# Variants of a minibinder against phosphoserine phosphatase 1

Target, phosphoserine phosphatase 1 from Peptostreptococcaceae: MVRLIFVRHGITEDNENMRLSGFIDSKLSEVGKSQVIKTAIRLKDENIDYIYSSPLSRAFHTAKEICKYANVDVKICEDFREMNFGKFDGLTFNEIKQNYEDDFNKLKEDSFSYKFPSGESLLEFHDRVSKAIDTIISKHKNNTVLISAHSGVIRSAISHILSRNHEYHWNFKIDNCSITIVEVIDGFGVMHTLNNTEHLR

Starting binder, 74 residues: SRRVRNRRPFLYFAADFYGDDFDEFVAFVKSLAAEDPDMRARVYVNARGRKVLGVDADGDGRIDFALIVSKPPQ

Structure prediction before any mutation:
Amino acid sequence: MVRLIFVRHGITEDNENMRLSGFIDSKLSEVGKSQVIKTAIRLKDENIDYIYSSPLSRAFHTAKEICKYANVDVKICEDFREMNFGKFDGLTFNEIKQNYEDDFNKLKEDSFSYKFPSGESLLEFHDRVSKAIDTIISKHKNNTVLISAHSGVIRSAISHILSRNHEYHWNFKIDNCSITIVEVIDGFGVMHTLNNTEHLR
Amino acid sequence: SRRVRNRRPFLYFAADFYGDDFDEFVAFVKSLAAEDPDMRARVYVNARGRKVLGVDADGDGRIDFALIVSKPPQ
Repeated sequence: MVRLIFVRHGITEDNENMRLSGFIDSKLSEVGKSQVIKTAIRLKDENIDYIYSSPLSRAFHTAKEICKYANVDVKICEDFREMNFGKFDGLTFNEIKQNYEDDFNKLKEDSFSYKFPSGESLLEFHDRVSKAIDTIISKHKNNTVLISAHSGVIRSAISHILSRNHEYHWNFKIDNCSITIVEVIDGFGVMHTLNNTEHLR
Repeated sequence: SRRVRNRRPFLYFAADFYGDDFDEFVAFVKSLAAEDPDMRARVYVNARGRKVLGVDADGDGRIDFALIVSKPPQ
């Protein structure tokens, strides 16, 4: 059995401005930093054996704070970067709609298969996250593994673990600094906790 | 068969992006509906007194997306 603890990074400045934040290296806001401290304290007794993080600063900062209590080094997983929105990274939906109307309409009509210019589709994103999570699950028997990442990464990972496809990606609400726990036994995933934010109150 | 317009994934993507900025999200969705004859959006109050944004996103007369757009009472 492997116990997976997923943490979404704290609130960023771009989150506060409603801008798409994929590969853009947005920084935690002051609120986000406070959330991260509370999350690290909440997780101190979880007996974490391994920590994996997206390389993006918002997720890595979250992982580093948790690392202080877990006494475990952070491993970078490049495939846990948030979706690459390419040319539209840092834009709002209104800016895309106004300045890239044809692309906006394509995205609106087929958001799974639409490929962002210089970016990726949700299907391509799901594939890389699924492969990365399967690798982690295969490496770690009888361990607790924490993953510091992004809402899209966590949604794809959960959908893959539970259903072996991307179809439930949007069925999970994943809030900033939320805790999600999935236990995997011989390839069978069990949702233990979803989107828990009690430590932030 | 008819062309299937499944805008539900897009609406959840947008909702996640706006987070707790419910008024901004509602305004964004209403602006989409104003320009798209196949999309209708309205805000109503459910039986428990909470605001709900309901969207017929493909023009079939059925609500395809619904989101509670107010914080729960204290």

The site combined a hydrophobic surface (target M18, L20, F85, F93, F104, L107, F112, F116 and W170) with charged residues, including E16, K97, K108, E109 and R155. The binder met it mainly through its first two helices. Every structure and every effect on binding described here was computed, not measured. Each mutant was made from, and compared with, the best design up to that point, called the template.

1. A14Q made the binder far less likely to bind, by the model. In the template, this helix 1 alanine rested against target F93. The mutant could not be placed reliably on the target, so its contacts were unknown, but there was probably too little room for a longer, polar side chain beside that ring. A14 stayed.

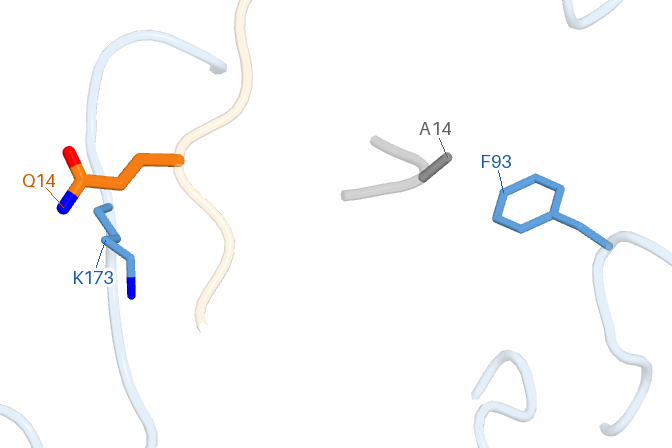
A14Q laid onto the template's pose, with the old side chain in gray, the new one in orange, and target F93 and K173 in blue. Throughout, dashed lines are the polar contacts of just the one model drawn; the discussion ignores those that don't recur across predictions.

2. With D21H, the model rated binding more likely. Both side chains at this loop position touched target M18. Elsewhere, binder N6 and R7 gained packing against target E109, and N6 hydrogen-bonded to its backbone. The benefit may have come from these contacts or from removing a negative charge near target E16. This mutant became the template.

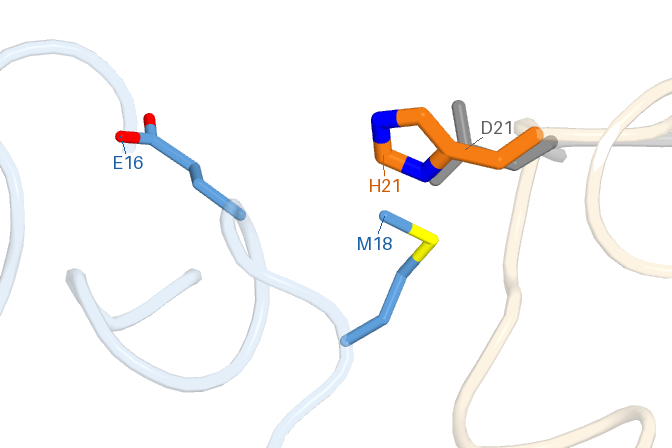
D21H, shown with target E16 and M18.

3. Y18Q left the design far less likely to bind in the model. The tyrosine, in helix 1, had lain against target M18 and F93, whereas the mutant had no dependable pose. A broad ring plausibly suited these hydrophobic neighbors better than a flexible amide did. Y18 was kept.

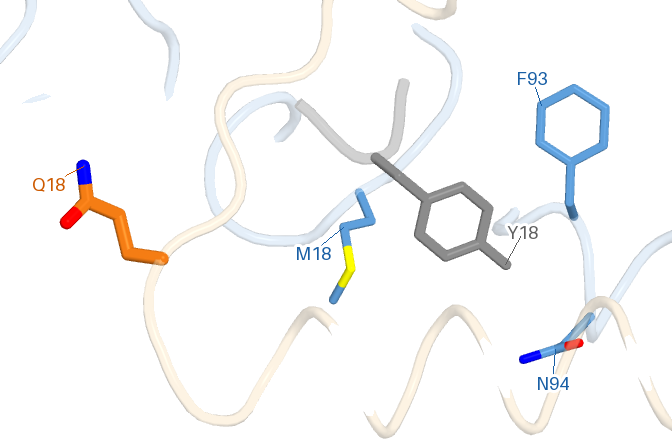
Y18Q overlaid on the template's pose, with target M18, F93 and N94.

4. R7M raised the predicted likelihood of binding. The helix 1 arginine had formed a salt bridge with target E109, but it also held its positive charge close to target K108. Methionine gave up the bridge and packed against K108, suggesting that relief from repulsion outweighed the lost pairing. Binder P9 also lost contact with target W170, as did binder Y18 with target F93. The swap was carried forward.

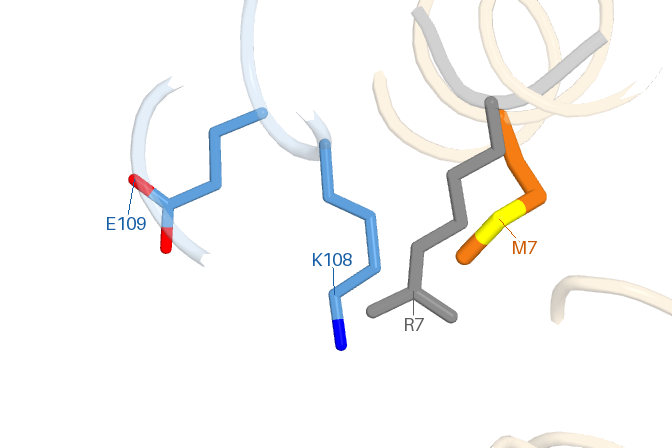
R7M beside target K108 and E109.

5. The Y12V mutant was about as likely to bind as the template, by the model. Valine touched target W170 from helix 1 just as tyrosine had, so a ring seemed unnecessary there. Binder P9 shifted from target F112 to W170, and binder Y18 regained target F93. The template kept Y12.

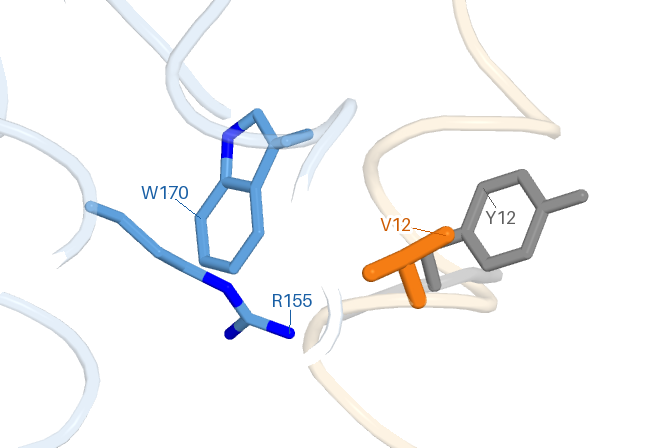
Y12V with target R155 and W170.

6. F28Y made binding less likely, according to the model. Either ring at this helix 2 position lay against target F93 and F104, although the mutant lost the contact between binder M7 and target K108. The added hydroxyl may have been poorly accommodated at this hydrophobic patch. The swap was dropped.

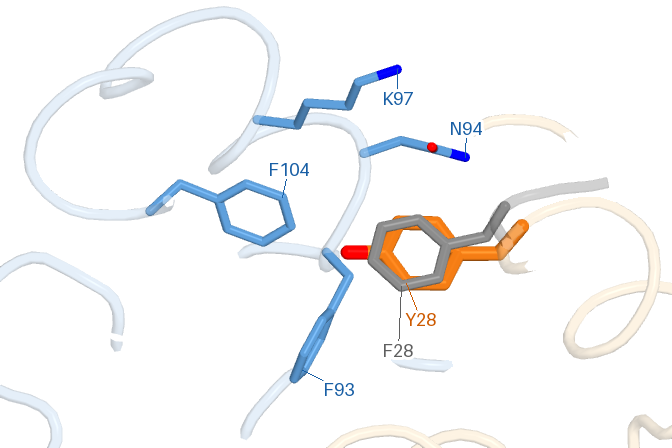
F28Y among target F93, N94, K97 and F104.

7. M7Y left the modelled chance of binding essentially unchanged. Tyrosine leaned on target K108 as methionine had. This fit the idea that the earlier gain at binder position 7 came from removing a positive charge, with shape mattering little. M7 remained.

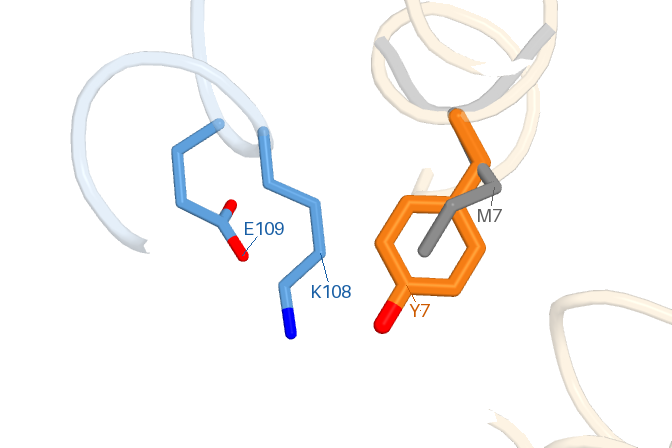
M7Y next to target K108 and E109.

8. P9N gave a mutant that the model found more likely to bind. Proline had touched only target F112, while asparagine reached both F112 and W170, and binder D16 also came against W170. Proline lacks a backbone amide hydrogen and restricts backbone shape, so replacing it may have let helix 1 settle better on the target. N9 entered the template.

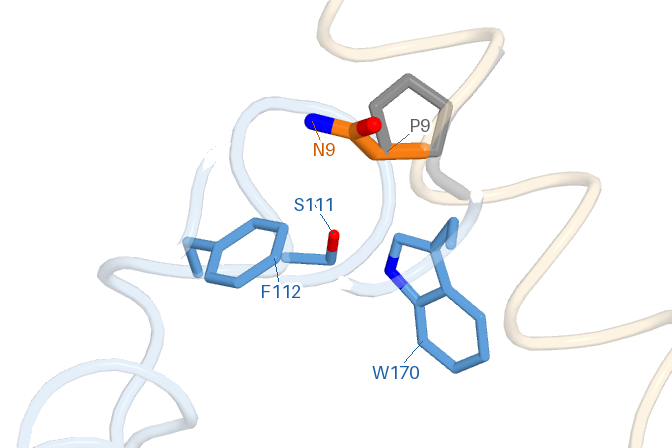
P9N with target S111, F112 and W170.

9. F17V and D38L together made binding more likely in the model. In helix 1, F17 had contacted target L20, F85 and F93; the smaller valine kept L20 and F93 and exchanged F85 for M18. Binder position 38, in a loop, made no lasting contact with the target before or after. A better hydrophobic fit at 17 or an indirect effect of removing the charge at 38 could have been responsible, but neither swap was tested alone. Both were carried forward.

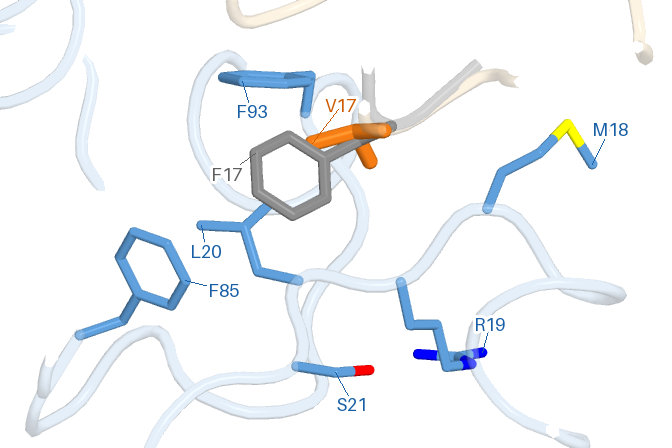
F17V amid target M18, R19, L20, S21, F85 and F93.

10. Combining Y12P with L32Q lowered the predicted chance of binding. Proline still touched target W170. In helix 2, L32 had rested on target K97 and F104, while glutamine kept F104, lost K97 and hydrogen-bonded to target K108. Proline may have strained helix 1, or the polar glutamine may have covered the surface less well than leucine; the two effects could not be separated. Neither swap was kept.

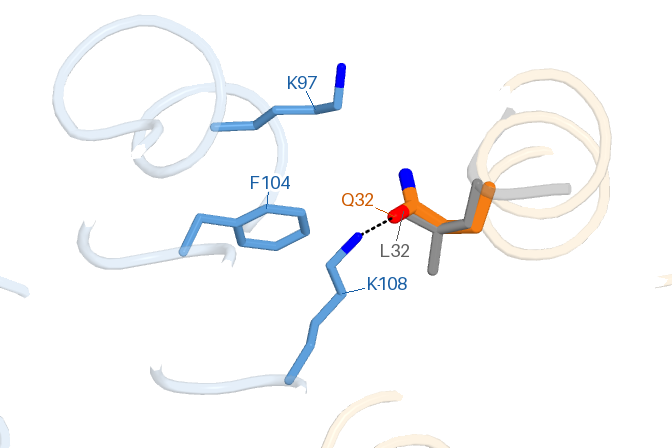
L32Q with target K97, F104 and K108.

11. The double mutant F13I and Y18K was far less likely to bind, by the model. From helix 1, F13 had nestled among target F85, F93, L107, F116 and W170, of which isoleucine reached only F93 and W170. Lysine merely grazed target M18, where the tyrosine had packed. Both swaps gave up hydrophobic contact, so either or both could have caused the drop. The template was unchanged.

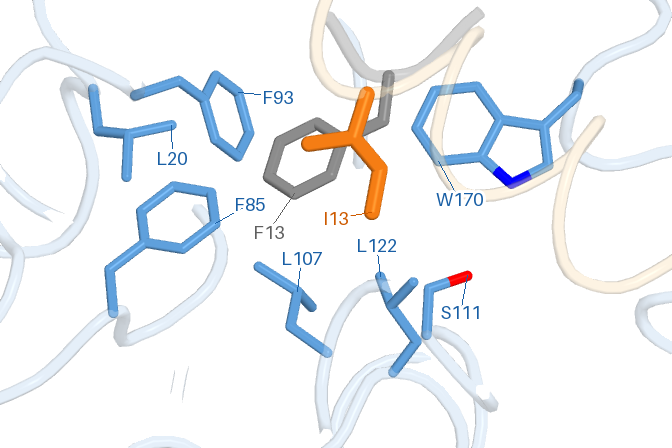
F13I with target residues including F85, F93, L107 and W170.

12. F28W made little difference to the computed likelihood of binding. Tryptophan preserved the packing against target F93 and F104 and added a hydrogen bond to target N94. The patch apparently had room for a larger hydrophobic ring, but the new bond brought no net benefit. F28 stayed.

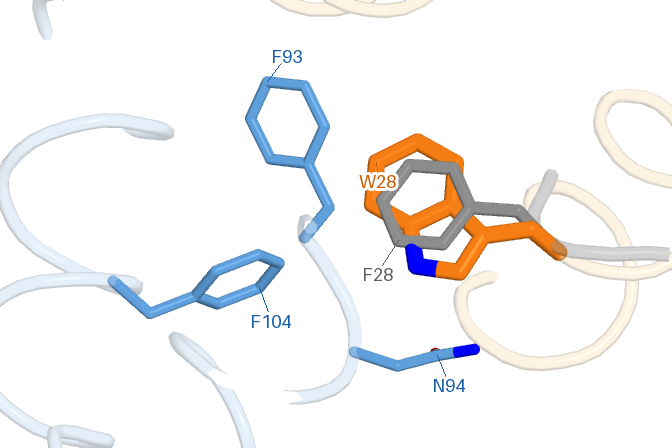
F28W beside target F93, N94 and F104.

13. With Y12R and Y18F, the model judged binding about as likely as before. Arginine maintained the contact with target W170, and phenylalanine lay against target F93 as well as M18. Unless the swaps offset each other, this suggested that binder position 12 tolerated a charge and that position 18 needed its ring more than its hydroxyl. Neither was adopted.

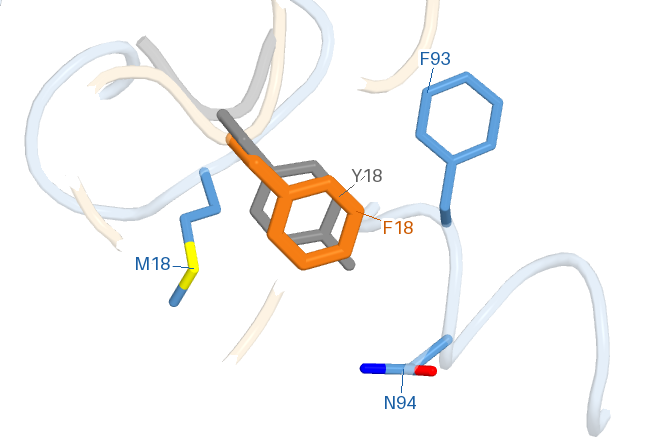
Y18F with target M18, F93 and N94.

14. The F28H mutant came out less likely to bind in the model. Like tryptophan, histidine kept target F93 and F104 and hydrogen-bonded to N94, so the contacts alone did not explain the loss. Taken with F28Y, the result suggested that a more polar ring was a poorer partner for these phenylalanines. F28 was retained.

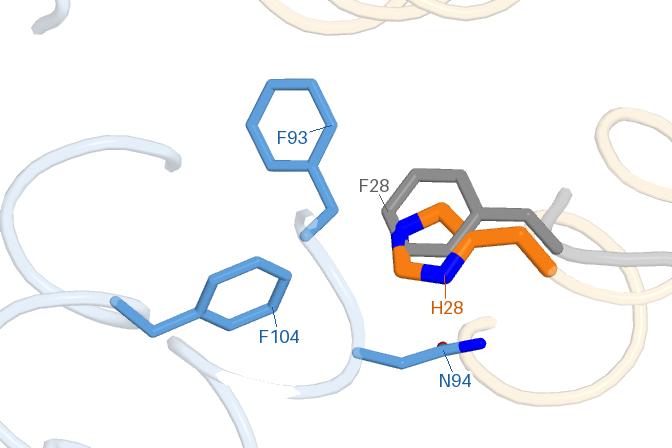
F28H near target F93, N94 and F104.

15. H21N left the design roughly as likely to bind, by the model. In this template, H21 touched target E16 and M18 and hydrogen-bonded to the E16 backbone. Asparagine kept only M18, so the E16 contacts appeared dispensable, and the earlier gain from D21H more plausibly reflected loss of the negative charge. H21 stayed.

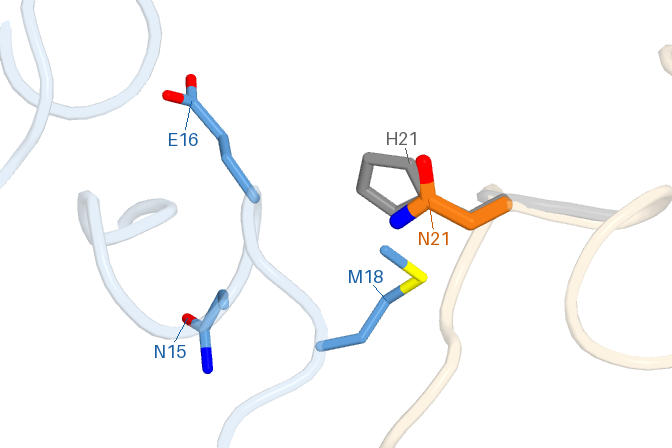
H21N with target N15, E16 and M18.

The best design overall was mutant 9: SRRVRNMRNFLYFAADVYGDHFDEFVAFVKSLAAEDPLMRARVYVNARGRKVLGVDADGDGRIDFALIVSKPPQ

It carried R7M, P9N, F17V, D21H and D38L. The model rated it far more likely to bind than the starting design and placed its interface with confidence.

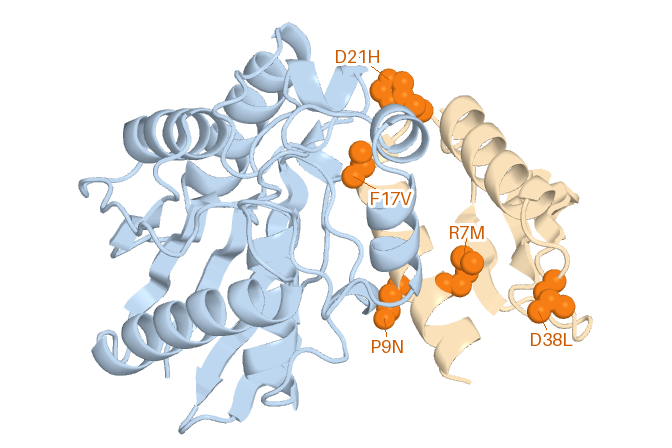
The final complex, with the target in pale blue, the binder in pale orange, and side chains that differ from the start as orange spheres.

Against this target, the predictions favored a hydrophobic face centered on target F93. Binder F10, F13, A14 and V17 supplied it from helix 1, and F28 and L32 extended it from helix 2 across target F104. Around it, binder D16 formed salt bridges with target R8 and R155, binder E35 paired with target K97, and binder N6 hydrogen-bonded to the backbone of target E109. These polar residues and F10 were never swapped, so their importance was inferred from contacts alone.

The clearest predicted preferences in the binder were for a small side chain at 14, an aromatic ring at 18, and phenylalanine or tryptophan at 28. The model also favored uncharged residues at 7 and 21, near target K108 and E16 respectively, asparagine over proline at 9, and V17 together with L38. Position 12 accepted quite different side chains. Swaps to avoid, by the same predictions, were glutamine at 14 or 18, tyrosine or histidine at 28, and the combinations F13I with Y18K and Y12P with L32Q.